User: What surface does this 63-residue minibinder cover on its target, a gas vesicle protein?

Target: MGLVTEIVALPVAPFRGIAWVLDKVVRAAEQEYYDPGPVQEALADLERKRQEGHVDEEEFEQREQALLQRLEEIRIYRLSQAGPDGT

Starting binder: PPSKPAILKRIIQLAKMLREIQEELEELEEEEEEDEEEIGELIEAIIEGLEELASLLDILLND

Backbone model:
């Protein structure tokens, strides 16, 4: 069962299964891209850096605004999904 | 070096585009009367897209 040795197969035949693989890739990437957890962690880290004096107020506000906009996009996306149990 | 969210967004866009191209290829195969030049162009586009998709996935998996 050598994956590389199957390259000599007919050039058209392997494309029948691509749709299923692409659907799985999209679903996995969307779940990770629209996961609020990493963004919430970035906000917590940004707040910690401000309290430690590592980020000035202007930089903090700019980075915070960007992260909050990202959370809003994620919230809207997740509300549009038909999955009330969230699984 | 692009960020992880940027890579994920490109993966989503590229995979959706490849899905559309694959659907077009299926329609051409079903008709049986389309020329092989158009089918070849779609196959080339899919191969190029899959190469880019594999590169993006490799970046994510080998972080």

Expert: It covers one face of a helix. Target Phe15, Ile18, Ala19, Leu22, Val26, Ala29 and Tyr33 form a largely hydrophobic stripe, bordered by acidic Asp23, Glu30 and Glu32. The binder's first helix follows this stripe, while its second reaches target Phe15 and Ile18. All structures and outcomes here are computed by a model, not measured. Each trial alters the best design so far, called the template.

User: The first trial is Ile11→Val + Leu18→Ser + Gln22→Ala. Binder Leu18 rests on target Leu22, while the other two only graze the target. What happens?

Expert: The set is predicted to be tolerated, and the template stays. Ser18 hardly reaches target Leu22, but binder Leu50 now meets it. Ala22 settles on target Ala19 and binder Glu26 on target Arg16, so gains may offset the loss.

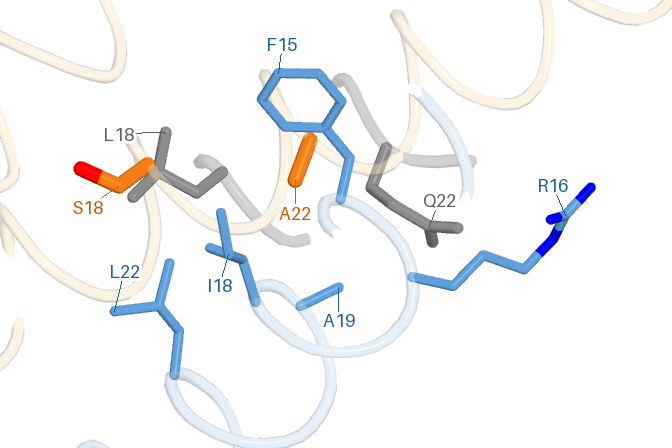
Gln22→Ala and Leu18→Ser near target Ala19 and Leu22, with old side chains gray, new ones orange and target residues blue. In every panel, a dashed line is a polar contact in that particular model; only those that persist from model to model count as bonds in the text.

User: What about Leu18→Phe + Leu25→Asn + Leu53→Tyr? Leu18 contacts target Leu22, Leu25 contacts target Phe15, and Leu53, on the second helix, skims target Leu22 and Val25.

Expert: Computed binding goes down sharply, and the model cannot place the binder reliably. Two aromatic rings may crowd target Leu22, while polar asparagine probably covers target Phe15 poorly.

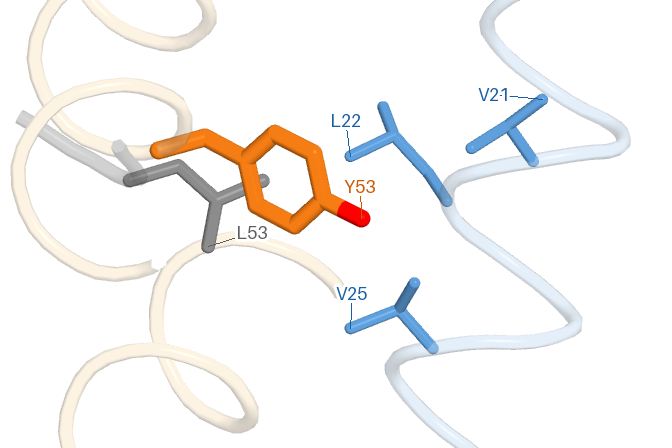
Leu53→Tyr beside target Val21, Leu22 and Val25.

User: Next is Lys16→Arg + Arg19→Met + Gln22→Ile. Lys16 lies on target Val26 and pairs with Glu30. Arg19 lies on target Ala19 and Leu22 and pairs with Asp23. Gln22 brushes target Phe15, Arg16 and Ala19.

Expert: This is expected to enhance affinity, and all three substitutions enter the template. Binder Arg16 keeps the lysine's contacts. Met19 gives up the salt bridge but lies against target Leu22 and Asp23, and binder Ala15 also meets that leucine. Ile22 nestles among target Phe15, Ile18 and Ala19. Fuller nonpolar coverage of the stripe is the likely reason, though no single substitution can be credited.

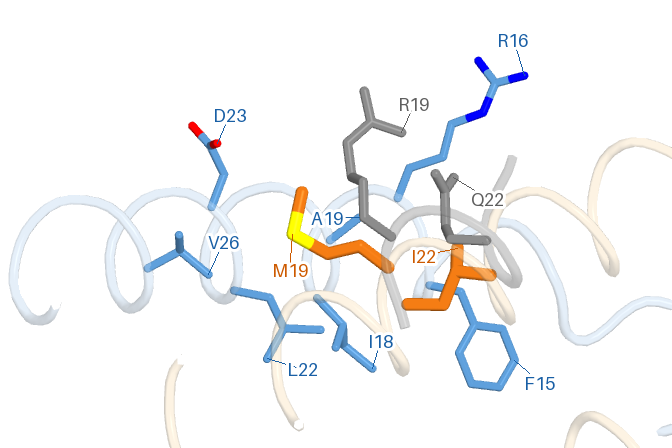
Arg19→Met and Gln22→Ile facing target Phe15, Ile18, Ala19, Leu22 and Asp23.

User: How does Ile12→Val + Arg16→His + Leu25→Ile fare? Ile12 sits against target Ala29, Glu30 and Tyr33, binder Arg16 against target Val26 and Glu30, and Leu25 against target Val12 and Phe15.

Expert: By the model, it is far less likely to bind. Val12 retains only target Glu30, His16 keeps target Val26 without the salt bridge, and Ile25 has no lasting contact. Even conservative substitutions seem to cost reach when they shorten or reshape a side chain.

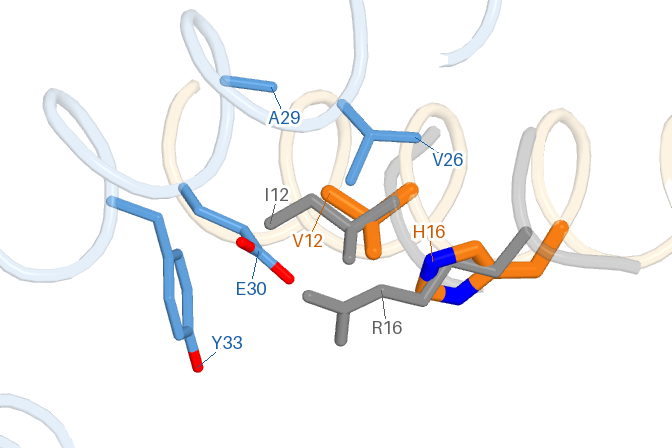
Ile12→Val and Arg16→His with target Val26, Ala29, Glu30 and Tyr33.

User: And Pro5→Ser + Leu8→Asn + Ile22→Ala? Pro5 leans on target Tyr33, Leu8 on target Ala29, Glu32 and Tyr33, and Ile22 on target Phe15, Ile18 and Ala19.

Expert: That is predicted to be severely damaging, with no dependable arrangement of the two chains. Removing nonpolar surface at both ends of the stripe probably weakens two anchors at once.

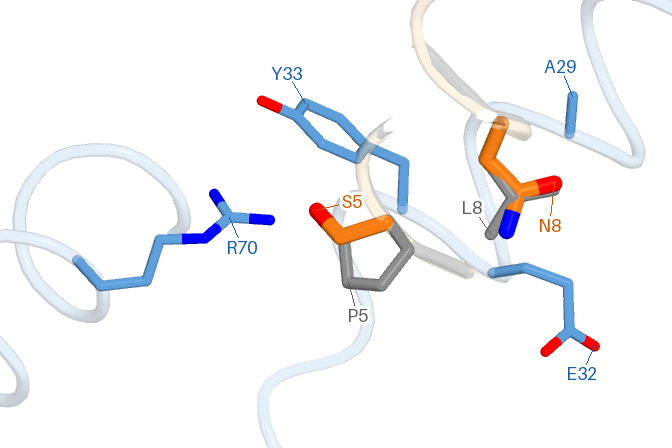
Leu8→Asn and Pro5→Ser near target Ala29, Glu32 and Tyr33.

User: Consider Pro5→Phe + Arg16→Gln + Met19→Arg. Pro5 touches target Tyr33, binder Arg16 spans target Val26 and Glu30, and Met19 covers target Leu22 and Asp23.

Expert: Computed binding drops steeply. Phe5 still meets target Tyr33 and binder Glu26 gains target Val12, but Gln16 merely grazes target Glu30. Arg19 pairs with target Asp23 without covering Leu22, which suggests that this salt bridge cannot replace the lost contacts.

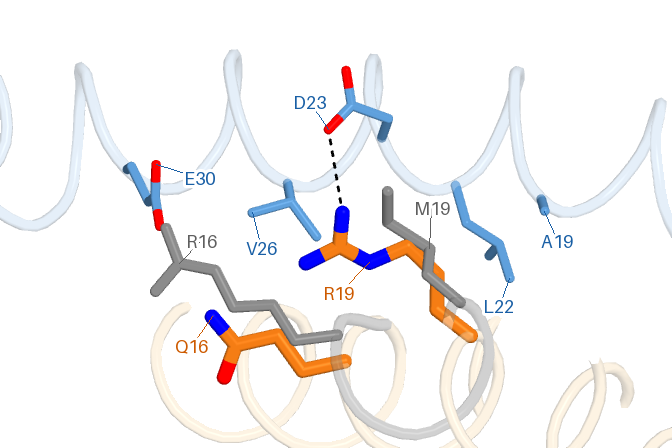
Met19→Arg and Arg16→Gln opposite target Leu22, Asp23, Val26 and Glu30.

User: What does Lys4→Glu + Leu8→Gln + Ile12→Val do? Lys4 forms a salt bridge with target Glu32, and Leu8 and Ile12 share target Ala29 and Tyr33.

Expert: It is expected to reduce affinity greatly, and no trustworthy complex emerges. Glu4 may repel target Glu32, while polar glutamine and shorter valine probably fit less snugly around target Tyr33.

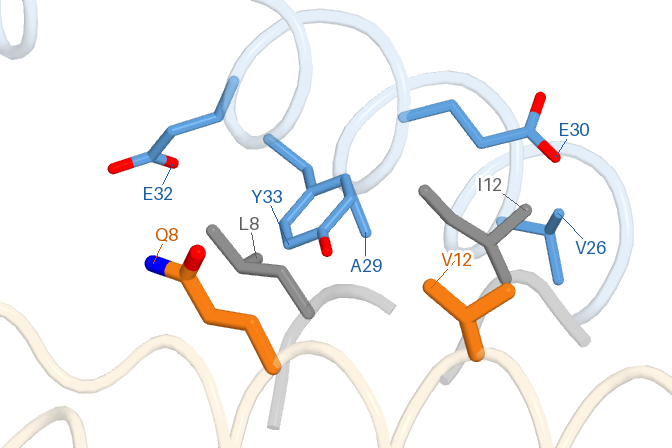
Ile12→Val and Leu8→Gln beside target Ala29, Glu30, Glu32 and Tyr33.

User: Now take Leu8→Phe + Leu25→Phe + Ile43→Met. Leu8 contacts target Ala29, Glu32 and Tyr33. Leu25 contacts target Val12 and shares target Phe15 with Ile43 of the second helix.

Expert: Computed binding goes down. Phe8 and Met43 keep the same partners, but Phe25 loses target Val12, and binder Lys4 parts from target Glu32. The larger rings may shift the helix out of its fit.

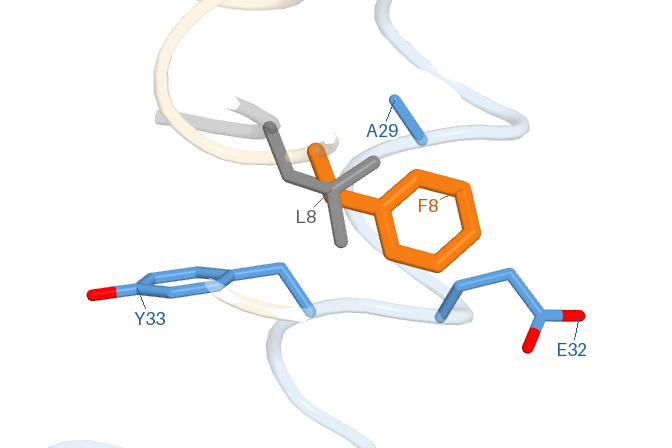
Leu8→Phe with target Ala29, Glu32 and Tyr33.

User: What of Ile12→Met + Met19→Phe + Ile46→Thr? Ile12 meets target Ala29, Glu30 and Tyr33, Met19 meets target Leu22 and Asp23, and second-helix Ile46 meets target Phe15.

Expert: The model makes this variant less likely to bind. All three positions keep their partners, and Phe19 adds target Ala19. However, binder Ala15 leaves target Leu22 and binder Arg16 leaves target Val26, perhaps because the new side chains prop the helices apart.

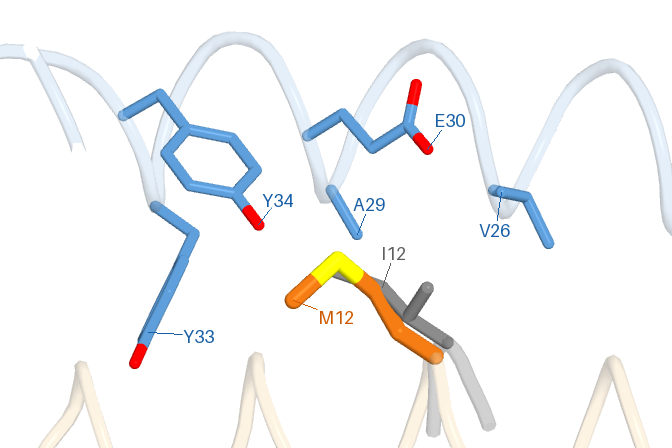
Ile12→Met among target Val26, Ala29, Glu30 and Tyr33.

User: Next comes Ile11→Gly + Ile12→Gln + Glu26→Asp. Ile11 skims target Val25 and Ala29, Ile12 sits by target Ala29, Glu30 and Tyr33, and Glu26 pairs with target Arg16.

Expert: A large loss of affinity is predicted, and the binder's position becomes uncertain. Glycine tends to destabilize helices, and glutamine puts an amide in a mostly nonpolar site, so both may contribute.

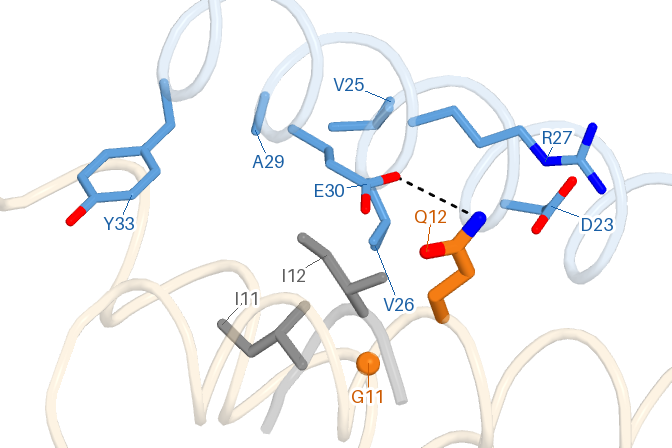
Ile12→Gln and Ile11→Gly near target Val25, Ala29, Glu30 and Tyr33.

User: How about Leu8→Met + Ala15→Leu + Leu25→Trp? Leu8 rests on target Ala29, Glu32 and Tyr33, Ala15 on target Leu22, and Leu25 on target Val12 and Phe15.

Expert: The combination is predicted to be very damaging. There is no reliable structure to explain it, but leucine and tryptophan may be too bulky for the space between the chains.

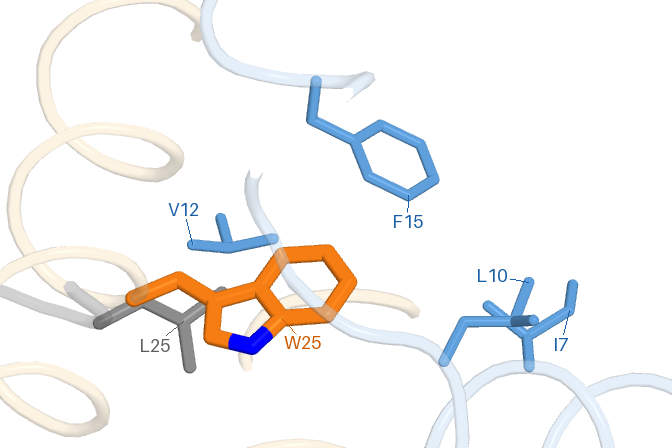
Leu25→Trp beside target Ile7, Leu10, Val12 and Phe15.

User: And Lys4→Gly + Pro5→Arg + Ile22→Gln? Lys4 pairs with target Glu32, Pro5 touches target Tyr33, and Ile22 covers target Phe15, Ile18 and Ala19.

Expert: Computed binding falls a long way. Gly4 loses the salt bridge, and Gln22 retains only target Phe15. Arg5 keeps target Tyr33 but comes against target Arg70, so charge repulsion probably compounds the lost packing.

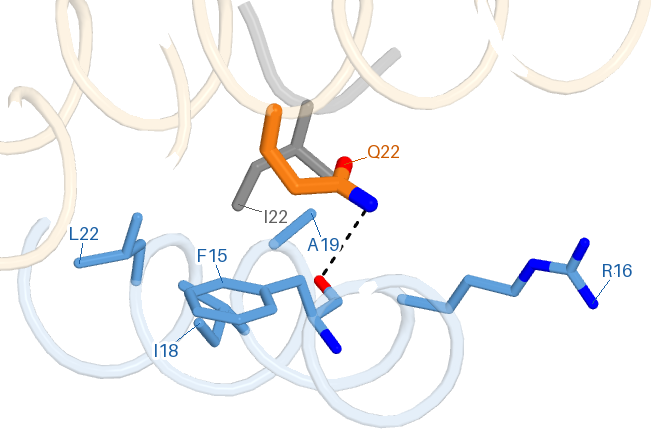
Ile22→Gln facing target Phe15, Ile18 and Ala19.

User: What follows from Ile12→Thr + Glu26→Lys + Leu50→Gly? Ile12 contacts target Ala29, Glu30 and Tyr33, Glu26 pairs with target Arg16, and Leu50 lies on target Ile18.

Expert: Binding becomes much less likely, by the model, which finds no convincing placement. Plausibly, threonine fills its site poorly, Lys26 repels target Arg16, and glycine both uncovers target Ile18 and loosens the binder's second helix.

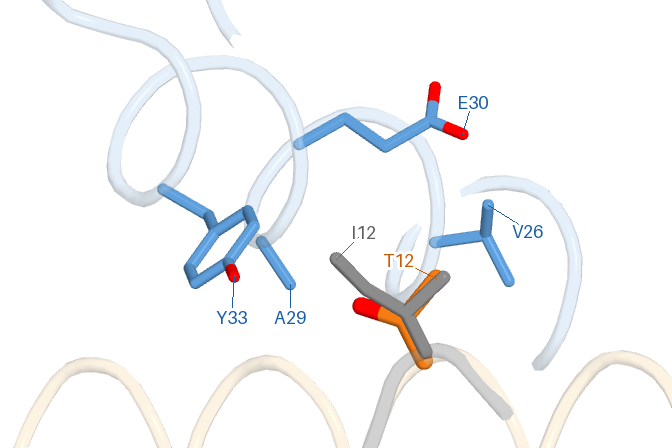
Ile12→Thr laid onto the template's pose, near target Val26, Ala29, Glu30 and Tyr33.

User: Then there is Pro5→Asp + Arg16→Leu + Ile46→Leu. Pro5 meets target Tyr33, binder Arg16 meets target Val26 and Glu30, and Ile46 meets target Phe15.

Expert: Computed binding holds about level, so the template is unchanged. Asp5 keeps target Tyr33 and pairs with target Arg70, Leu16 keeps only target Val26, and Leu46 stays on target Phe15. Binder Ala15 and Ile43 lose their contacts. The new salt bridge may help balance the losses.

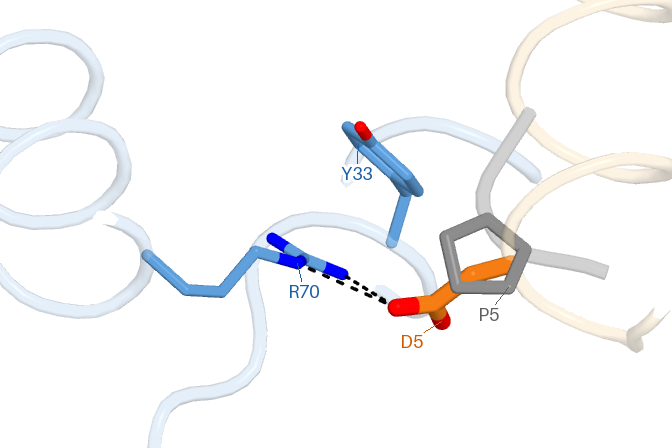
Pro5→Asp with target Tyr33 and Arg70.

User: What about Arg16→Lys + Glu26→Asn + Ile46→Lys? Binder Arg16 reaches target Val26 and Glu30, Glu26 pairs with the target's own Arg16, and Ile46 rests on target Phe15.

Expert: This is expected to reduce affinity markedly. Lys16 preserves both contacts, but Asn26 disengages and Lys46 only brushes target Phe15 and Ile18. Binder Ile43 and Leu50 also leave those residues, suggesting that a charge here lifts the second helix off the hydrophobic patch.

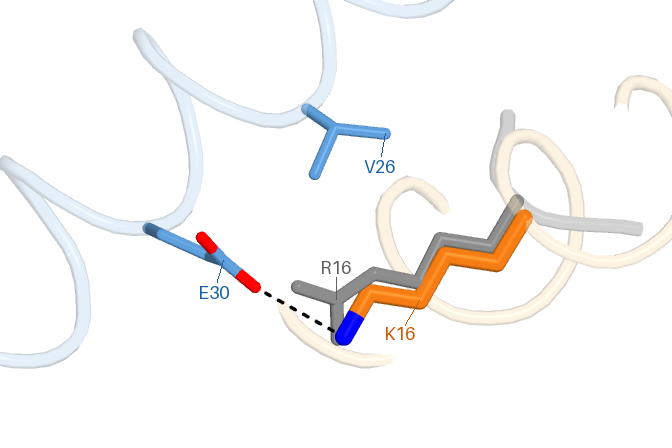
Arg16→Lys beside target Val26 and Glu30.

User: How does Pro5→Gly + Leu25→Gln + Glu29→Tyr compare? Pro5 lies on target Tyr33, Leu25 on target Val12 and Phe15, and Glu29 on target Val12.

Expert: It is predicted to be damaging. Tyr29 maintains the contact with target Val12, but Gly5 and Gln25 scarcely reach their partners. Thinner packing at both ends is a likely cause.

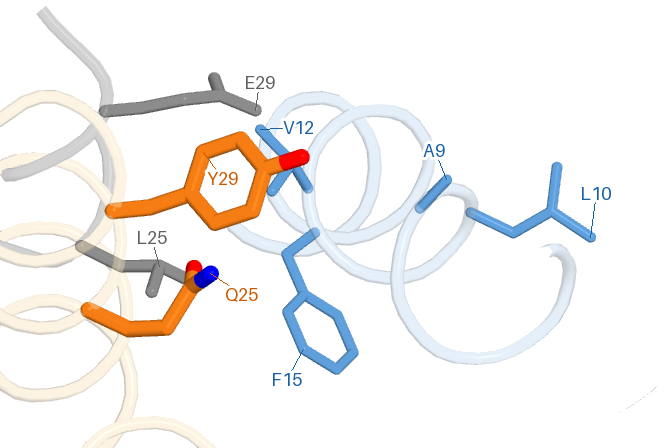
Glu29→Tyr and Leu25→Gln near target Leu10, Val12 and Phe15.

User: Consider Lys4→Arg + Arg16→Lys + Glu26→Ile. The old residues form salt bridges with target Glu32, Glu30 and Arg16 respectively, and binder Arg16 also touches target Val26.

Expert: Computed binding goes up, and this variant becomes the template. Arg4 and Lys16 preserve their positions' contacts, while Ile26 trades a salt bridge for packing against target Val12 and Arg16. Binder Ala15 loses target Leu22, and binder Leu25 loses target Val12. Extending the nonpolar face may outweigh these losses, although the three substitutions are not tested separately.

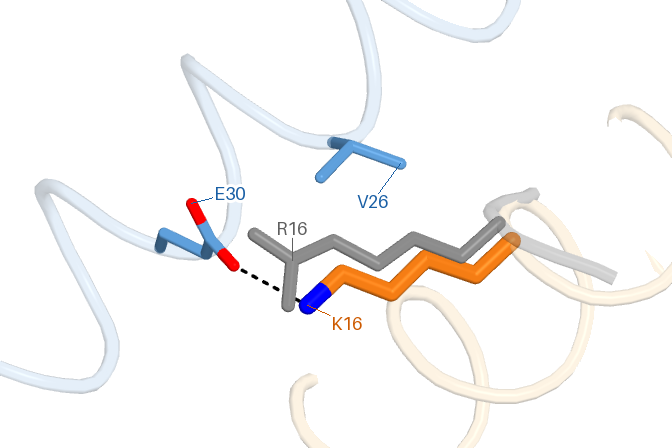
Arg16→Lys facing target Val26 and Glu30.

User: And Leu18→His + Glu30→Ala + Leu50→Met? Leu18 contacts target Leu22, binder Glu30 pairs with target Arg16, and Leu50 contacts target Ile18.

Expert: Little change in affinity is expected, and the template stays. His18 just grazes target Leu22, and Ala30 has no stable partner. Met50 moves over to target Leu22, possibly compensating for the histidine.

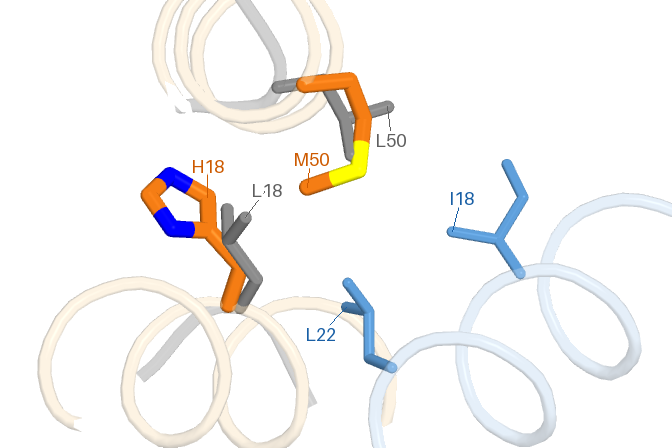
Leu50→Met and Leu18→His with target Ile18 and Leu22.

User: Which design is best overall?

Expert: The best carries Lys4→Arg + Arg19→Met + Gln22→Ile + Glu26→Ile, with position 16 back at lysine. Its computed binding is far above the starting design's, and its interface is modelled with confidence.

Its sequence: PPSRPAILKRIIQLAKMLMEIIEELIELEEEEEEDEEEIGELIEAIIEGLEELASLLDILLND

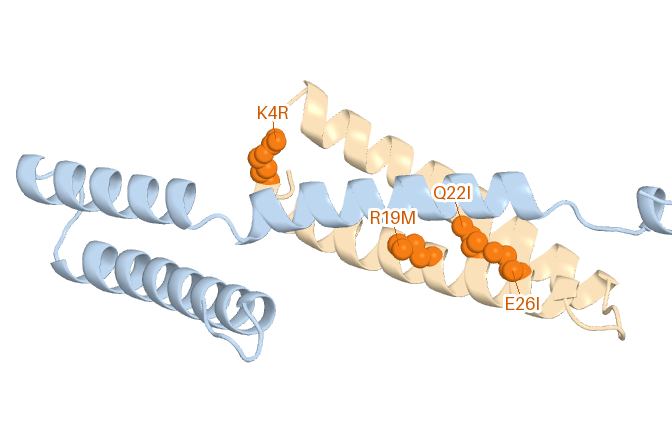
The whole complex, with the target pale blue, the binder pale orange and side chains that differ from the start as orange spheres.

User: What does this target want from a binder?

Expert: The predictions favor a continuous strip of medium-sized hydrophobic side chains. Binder Leu8 and Ile12 cover target Ala29 and Tyr33, Met19 covers target Leu22, Ile22 sits among target Phe15, Ile18 and Ala19, and Ile26 reaches target Val12. Binder Leu25, Ile43 and Ile46 surround target Phe15.

Along the edge, they favor positive residues at binder positions 4 and 16, facing target Glu32 and Glu30, though leucine at 16 is tolerated in a variant with aspartate at 5. Binder positions 18 and 30 appear more forgiving.

Since the substitutions come in groups, the warnings are inferences. The predictions argue against polar or shortened side chains at the main hydrophobic anchors, extra bulk at binder positions 8, 15 and 25, glycine within the helices, and like charges beside target Arg16, Glu32 or Arg70.